Client: How does a small helical binder grip a surface where prolines and greasy side chains lie beside polar loops and aspartates? My target is an alpha/beta hydrolase family protein, and my minibinder has 64 residues.

Target: MESFTWANTSTDHPEKTKVAVLLPGSGYPVEGPVLFWIGEMLGSLGWHVQAVRWTPDDSPGAAPHEFAANAAEQAFADAPDADQRLIVAKSFSTLCIPWAEKARIPGIWLTPLLTDGSVRITINASSKDDLFIGGSSDGLWDGGRKTESAGTFFEVPGADHSLQISNDWRASQQAQAEVFARVEEFILGLG

Starting binder: SQKEFLRDMIIIIYTGLKNMKKEKPTPKIDEAKKKVEEVADKLNKGEGTFKEKLKILFKIMASI

The predicted pose of the binder on its target:
Amino acid sequence: MESFTWANTSTDHPEKTKVAVLLPGSGYPVEGPVLFWIGEMLGSLGWHVQAVRWTPDDSPGAAPHEFAANAAEQAFADAPDADQRLIVAKSFSTLCIPWAEKARIPGIWLTPLLTDGSVRITINASSKDDLFIGGSSDGLWDGGRKTESAGTFFEVPGADHSLQISNDWRASQQAQAEVFARVEEFILGLG
Amino acid sequence: SQKEFLRDMIIIIYTGLKNMKKEKPTPKIDEAKKKVEEVADKLNKGEGTFKEKLKILFKIMASI
Repeated sequence: MESFTWANTSTDHPEKTKVAVLLPGSGYPVEGPVLFWIGEMLGSLGWHVQAVRWTPDDSPGAAPHEFAANAAEQAFADAPDADQRLIVAKSFSTLCIPWAEKARIPGIWLTPLLTDGSVRITINASSKDDLFIGGSSDGLWDGGRKTESAGTFFEVPGADHSLQISNDWRASQQAQAEVFARVEEFILGLG
Repeated sequence: SQKEFLRDMIIIIYTGLKNMKKEKPTPKIDEAKKKVEEVADKLNKGEGTFKEKLKILFKIMASI
């Protein structure tokens, strides 16, 4: 695992240091369209963006949830000390949700792994400081169950686990534009 | 352990594939489901490396 400062990280010096970590999926790097433009958005909104790059190795030394949590924790440790923290995680990285909830760190959870028992249990305890986005065609989204959660849920009609509409790049761009609008609204609503 | 890591990933992905098959069965979904079953069988038999099995599971997850 390696973390790096996003090229479009804010150079402003506000009274409040805002740090967002950008966590990739399995086979979906932070340069993937959804994560890339959220990183660009965050930088333009005054956040320091610390991105993660990884390749799973033969000896992770930990369960997948702990592996994802360690990546988030290391990225924050490599970034400036933060007054406000945010996690943006895609797919595999959403296994850090139980850790983030204990740490009380807000999250934007993209195509979360809702078929994982600990993630699903933790989502039931989510707060207004969590945004969950998944596609209606994504089997790992598992219906986007949110009946007992205070978190915000947005289901993208027809989108798969990459938040794309299969074989329709125009529809995919439109769907992702709606995702970006919801992400921007959420970020601006953080206190 | 590596074995627990792979078991957790298999459960996550396989459950997702079962959901997709219920909604819209396709040959692609059936093939992916079969590949996950093969990884699970190899894991139970102690065959193959951790990296080989994880690579297959991650590729499947990225493609659905």

Consultant: It has to cover nonpolar surface without stranding polar groups away from water. Every structure and binding effect we discuss is computed, not measured. Each trial is compared with the parent sequence, the best design up to that point.

Client: Take Phe5→Tyr, Lys51→Tyr and Ile64→Gln. In helix 1, Phe5 rests on target Pro60, Ala63, Pro64 and Phe92. Lys51 has no steady partner, and terminal Ile64 meets target Leu140 and His161. Would the complex be more or less stable?

Consultant: Much less stable, by prediction, with no reliable pose. A hydroxyl may suit that nonpolar patch poorly, though any of the mutations could contribute.

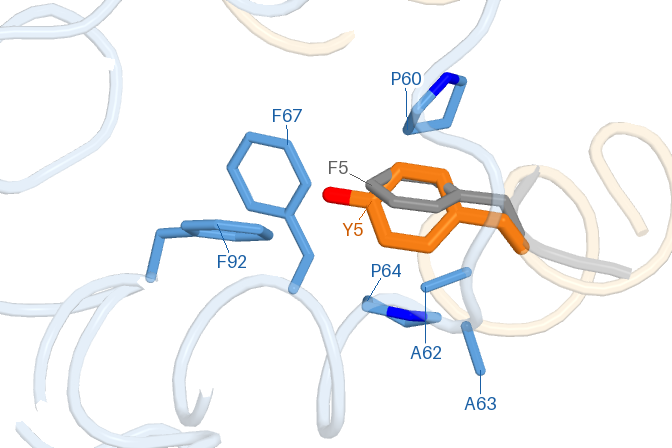
Phe5→Tyr overlaid on the parent pose near target Pro64 and Phe92, with the old side chain gray, the new one orange and target residues blue. Throughout, dashed lines are the polar contacts of just the one model drawn; the text counts only contacts that most of the models share.

Client: Should Met9→Leu, Gly16→Ala and Asn19→Gln be avoided? Met9 touches target Pro64 and Phe92, Gly16 grazes target Thr115, Gly139 and Leu140, and Asn19 hydrogen-bonds to target Asp142 and the Gly139 backbone.

Consultant: As a set, yes; predicted binding drops. The binder sits differently, with Leu9 just brushing target Leu140 and neither Ala16 nor Gln19 holding a contact. Glutamine's extra carbon may misplace the amide.

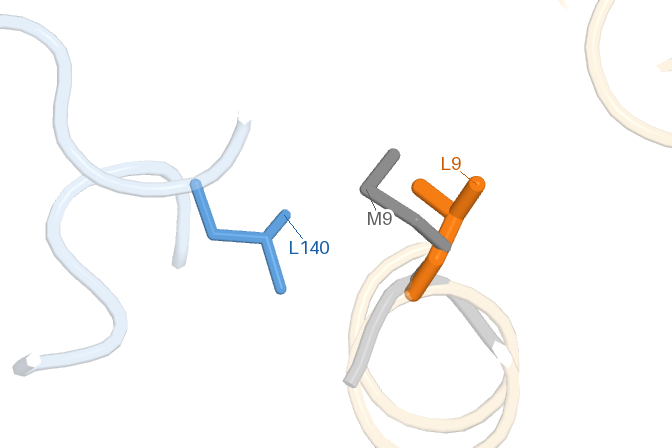
Met9→Leu near target Leu140, with the old binder overlaid on the new pose.

Client: Say what Gln2→Leu, Phe5→His and Met20→Ala do to the interaction. Gln2 grazes target Pro60, Phe5 covers its nonpolar patch, and Met20 lies against target Gly139.

Consultant: They loosen it greatly in the model. His5 keeps target Ala63 and Pro64 but loses Pro60 and Phe92, Leu2 has no partner, and Ala20 scarcely reaches target Gly139. Smaller side chains at 5 and 20 probably cover too little.

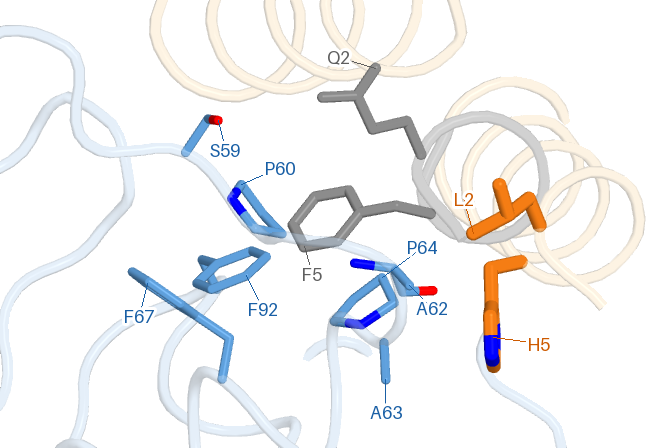
Phe5→His and Gln2→Leu near target Pro60, Pro64 and Phe92.

Client: In helix 3, Phe50 touches target Pro60, and Met61 touches target Phe92, Leu113 and Leu140. Which way, if any, would Phe50→Val, Lys51→Ser and Met61→Ile move binding?

Consultant: Sharply downward, by prediction. Val50 and Ser51 hold nothing, while Ile61 only skims target Ser26, Ser91 and His161. Short, branched side chains seem to lack the reach of phenylalanine and methionine.

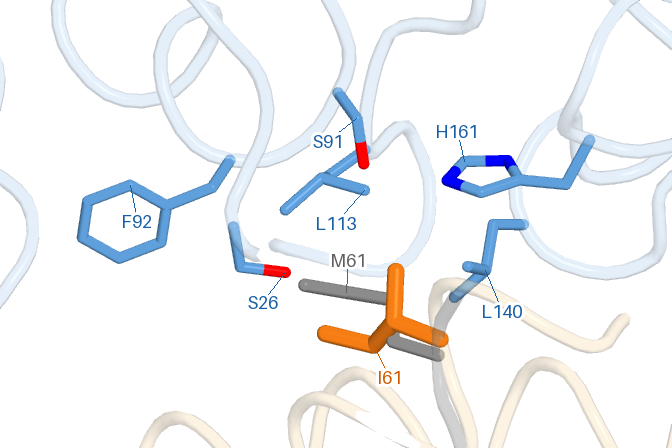
Met61→Ile among target Ser26, Phe92, Leu113, Leu140 and His161.

Client: Do Gly16→Ser and Phe50→His strengthen the hold? The glycine skims the target near Gly139, and the phenylalanine rests on target Pro60.

Consultant: No, predicted binding gets far weaker, and no dependable pose emerges. Serine may crowd a close approach, or the more polar histidine may make a poorer partner for proline.

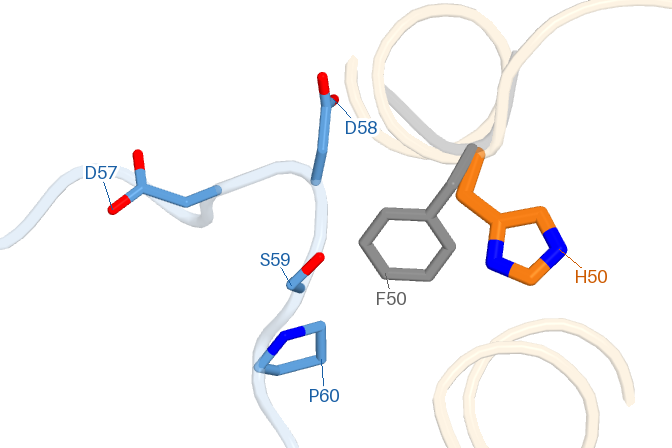
Phe50→His overlaid on the parent pose beside target Ser59 and Pro60.

Client: Ile12 nestles against target Leu95, Leu113 and Asp116, with a backbone hydrogen bond to target Thr115. With Ile12→Val, Phe50→Ile at target Pro60, and Lys51→Ala, is the complex more or less stable?

Consultant: Far less stable in the calculation, and its arrangement is uncertain. Positions 12 and 50 stay hydrophobic but shrink, which suggests that size and shape matter too.

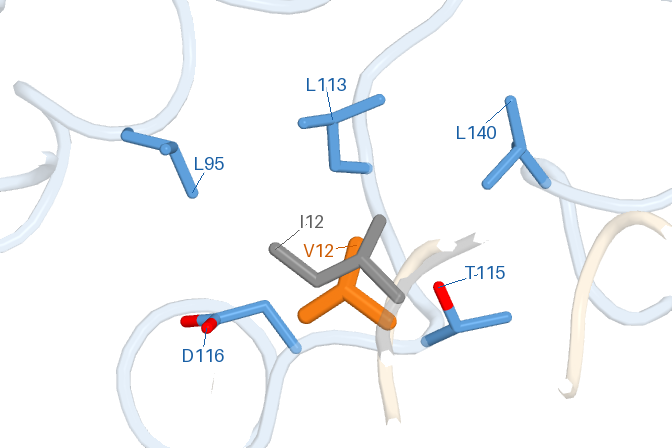
Ile12→Val near target Leu95, Leu113, Thr115 and Asp116.

Client: Should I avoid Thr15→Lys, Leu54→Ala and Phe58→His? Thr15 touches target Thr115, Leu54 touches target Pro56, and Phe58 touches target Ser26, Pro56 and Phe92.

Consultant: No, they boost predicted binding, and this becomes the parent sequence. Lys15 keeps target Thr115, Ala54 lets go, and His58 hydrogen-bonds to target Ser26 while still touching Phe92. Binder Ser1 also gains a backbone hydrogen bond with target Gly61. The new bonds may help, but no mutation can take sole credit.

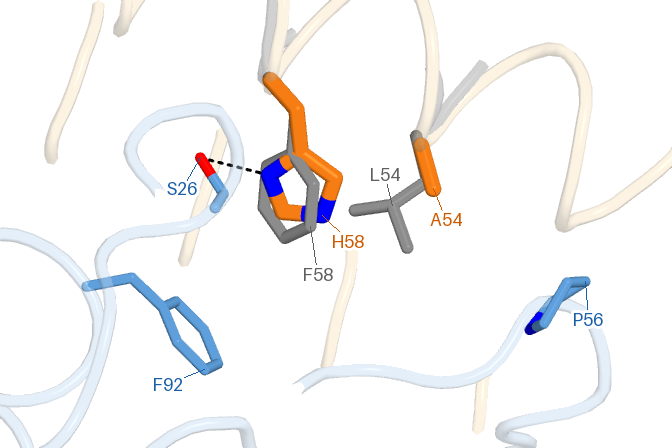
Phe58→His and Leu54→Ala near target Ser26, Pro56 and Phe92.

Client: What do Glu4→Phe, Lys18→Glu, Thr26→Ser and His58→Phe do to the interaction? Of these binder residues, only His58 has steady contacts, with target Ser26 and Phe92.

Consultant: They tighten it in the model, and all carry forward. Phe58 keeps both neighbors without the hydrogen bond, so that bond looks dispensable. Phe4 brushes target Pro64, binder Glu18 and Ser26 stay unengaged, and Ile64 now leans on target His161. Added nonpolar contact may explain the gain.

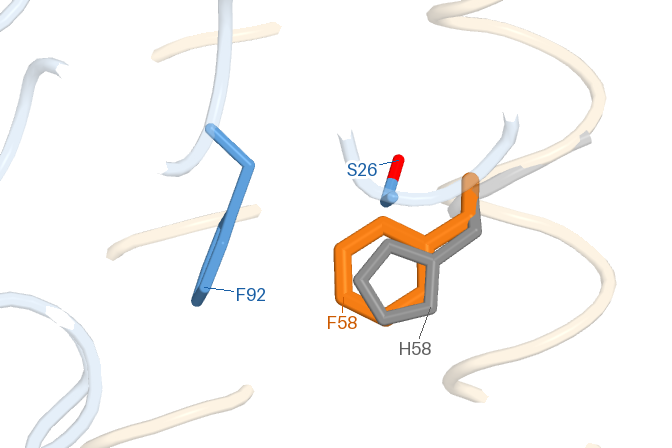
His58→Phe beside target Ser26 and Phe92.

Client: Where would Met9→Asp, Asn19→Tyr and Ile64→Lys move binding? Met9 lies on target Pro64 and Phe92, Asn19 bonds to target Gly139 and Asp142, and Ile64 touches target Leu140 and His161.

Consultant: Steeply downward, by prediction, leaving no trustworthy pose. Burying a carboxylate against nonpolar rings is likely costly, and tyrosine probably cannot reproduce the small amide's hydrogen bonds.

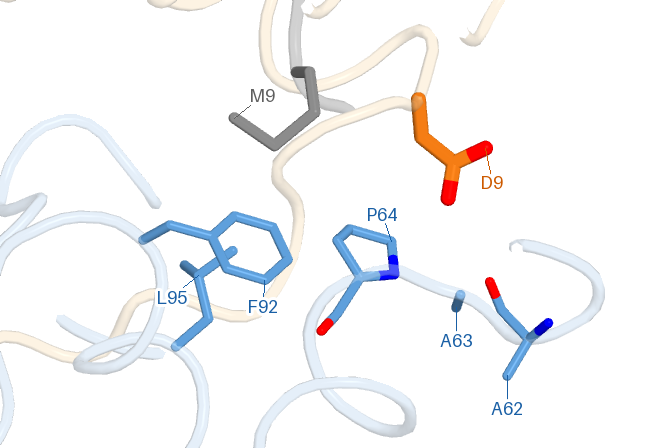
Met9→Asp overlaid on the parent pose near target Pro64, Phe92 and Leu95.

Client: Do Phe50→Leu, Lys51→Arg, Ala62→Gly and Ile64→Gln strengthen the hold? Phe50 rests on target Pro60, Lys51 and Ala62 graze target Pro56 and Ser162 respectively, and Ile64 meets target Leu140 and His161.

Consultant: No, modelled binding is much weaker. Arg51 gains a hydrogen bond to the target's Pro56 backbone and Gln64 keeps target Leu140, but Leu50 loses its contact and helix 1 sheds several. The missing ring may matter, as may glycine's tendency to loosen helices.

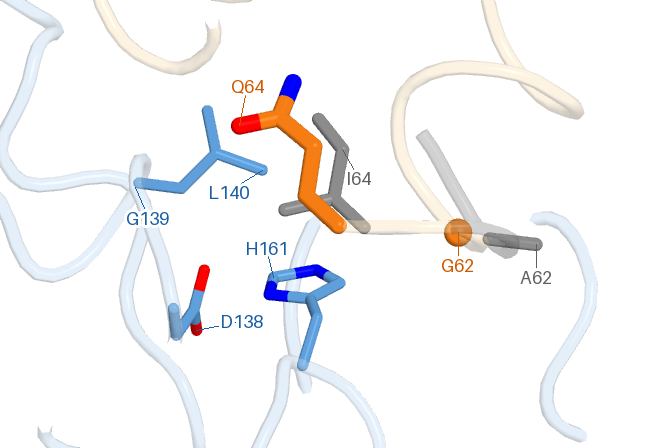
Ile64→Gln and Ala62→Gly near target Leu140 and His161.

Client: Would Gln2→Ile, Ile13→Ala, Phe58→Leu and Ile64→Val leave the complex more or less stable? Gln2 skims target Pro60 and Gly61, Ile13 skims target Leu140, Phe58 touches target Ser26 and Phe92, and Ile64 touches target Leu140 and His161.

Consultant: Much less stable, the prediction says, with no settled pose. Position 58 may need a flat ring, which phenylalanine and histidine both supply, though trimming Ile13 could also disturb the binder's fold.

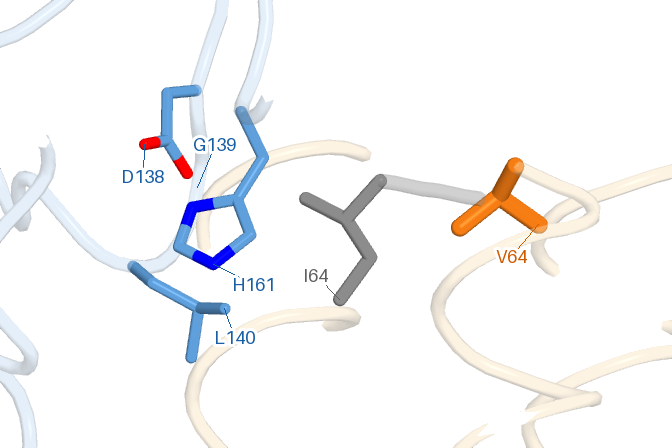
Ile64→Val overlaid on the parent pose near target Leu140 and His161.

Client: Should Phe5→Leu with Lys15→Met be avoided? Phe5 now sits against target Pro64, Phe67 and Phe92, and Lys15 against target Thr115.

Consultant: Yes, expected binding drops steeply, and the binder finds no convincing placement. Leucine may fit those rings poorly, and methionine removes a charge that could complement nearby target aspartates.

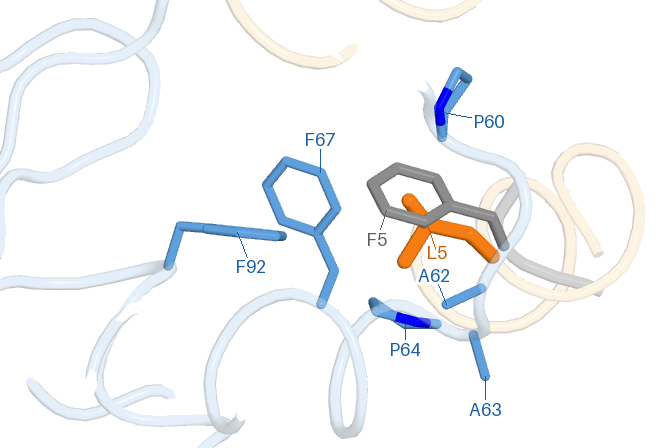
Phe5→Leu overlaid on the parent pose near target Pro64, Phe67 and Phe92.

Client: Tell me what Phe5→Leu does alongside Ser1→Pro. Phe5 has those same partners, and Ser1 makes its backbone hydrogen bond with target Gly61.

Consultant: The pair greatly loosens the predicted interaction. The pose shifts, Pro1 loses the bond, and Leu5 slides to target Ala62 and Ala63. Binder Met61 also leaves target Leu140. Leucine recurring in poor results suggests that the aromatic ring helps position the binder.

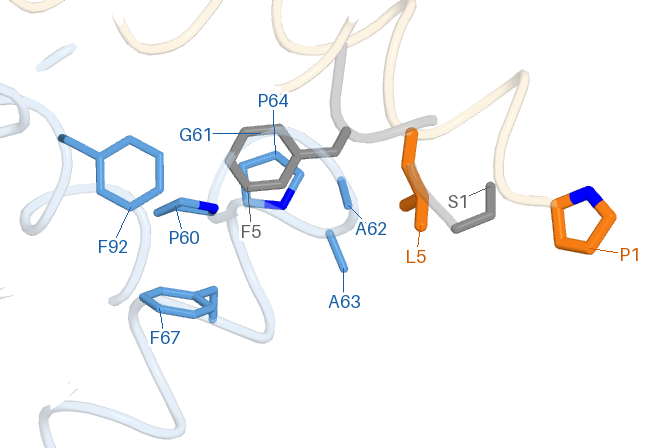
Phe5→Leu and Ser1→Pro near target Gly61, Ala62, Ala63 and Phe92.

Client: Which way do Gln2→Arg, Phe5→Gln, Gly16→Ala and Asn19→His move binding? The old residues span helix 1's contacts, from target Pro60 through Phe92 to Gly139 and Asp142.

Consultant: Far downward in the model, without a credible pose. Altering both the nonpolar anchor at 5 and the hydrogen bonds at 19 plausibly frees both ends of the helix.

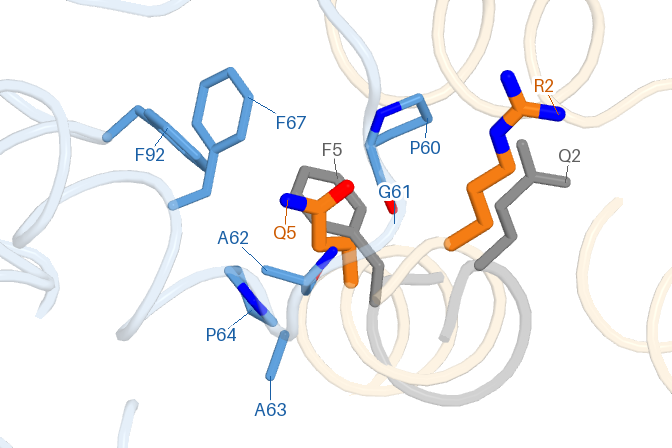
Phe5→Gln and Gln2→Arg overlaid on the parent pose near target Pro60, Pro64 and Phe92.

Client: Do Glu23→Ala and Ile64→Gln strengthen the hold? Glu23 has no steady partner, while Ile64 touches target Leu140 and His161.

Consultant: Yes, predicted binding strengthens, giving a new parent sequence. Ala23 stays unengaged and Gln64 keeps only target Leu140, so the contacts don't explain the gain. Removing a negative charge may help beside acidic target loops. The earlier losses involving Gln64 probably owe more to its companion mutations.

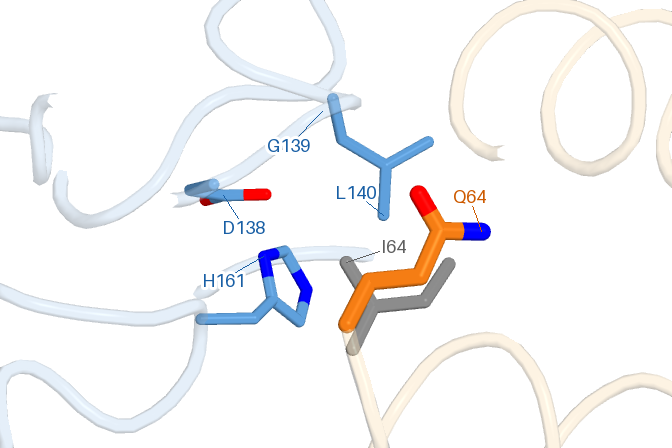
Ile64→Gln near target Gly139, Leu140 and His161.

Client: With Phe5→Leu, Asp8→Ser, Ile12→Val and Lys51→Ala, is the complex more or less stable? Phe5 and Asp8 share target Pro64, Ile12 meets target Leu95 and Leu113, and Lys51 grazes target Pro56.

Consultant: Far less stable, as computed, and no pose is reliable. Shrinking side chains on successive turns of helix 1 probably leaves its binding face underfilled.

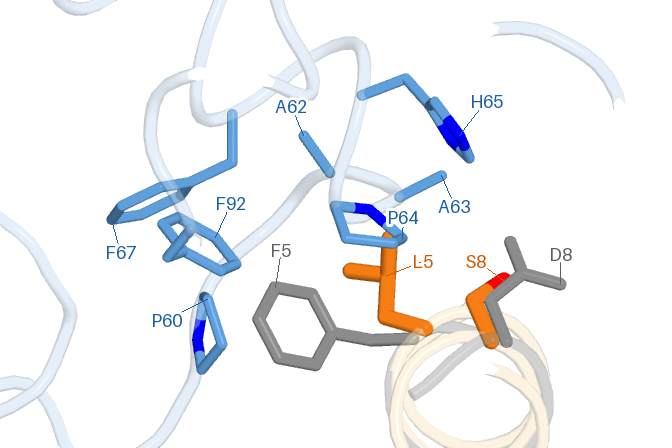
Phe5→Leu and Asp8→Ser overlaid on the parent pose near target Pro64, His65 and Phe92.

Client: Which design is best overall?

Consultant: The one carrying Glu4→Phe, Thr15→Lys, Lys18→Glu, Glu23→Ala, Thr26→Ser, Leu54→Ala and Ile64→Gln. It is predicted to bind far better than the start, with a confidently modelled interface.

Final binder: SQKFFLRDMIIIIYKGLENMKKAKPSPKIDEAKKKVEEVADKLNKGEGTFKEKAKILFKIMASQ

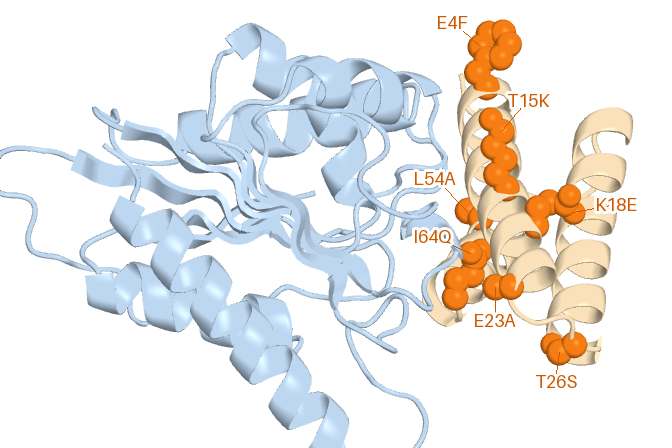
The final complex, with the target pale blue, the binder pale orange and side chains that differ from the start as orange spheres.

Client: What does this target want from a binder?

Consultant: The predictions favor well-fitted nonpolar side chains. On helix 1, that means Phe5 against target Ala63, Pro64, Phe67 and Phe92, flexible Met9 beside it, and Ile12 against target Leu95 and Leu113. On helix 3, it means Phe50 on target Pro60, a ring at 58 by target Ser26 and Phe92, and long Met61 reaching target Leu113 and Leu140. Near target Gly139, they favor tiny Gly16, Met20, and Asn19, whose short amide also bonds to target Asp142.

Binder positions 15, 54 and 64 appear more forgiving. The models argue against shrinking the nonpolar anchors, making positions 5, 9 or 50 polar, or enlarging 16 and 19. Because the mutations come in groups, each single-position preference remains an inference.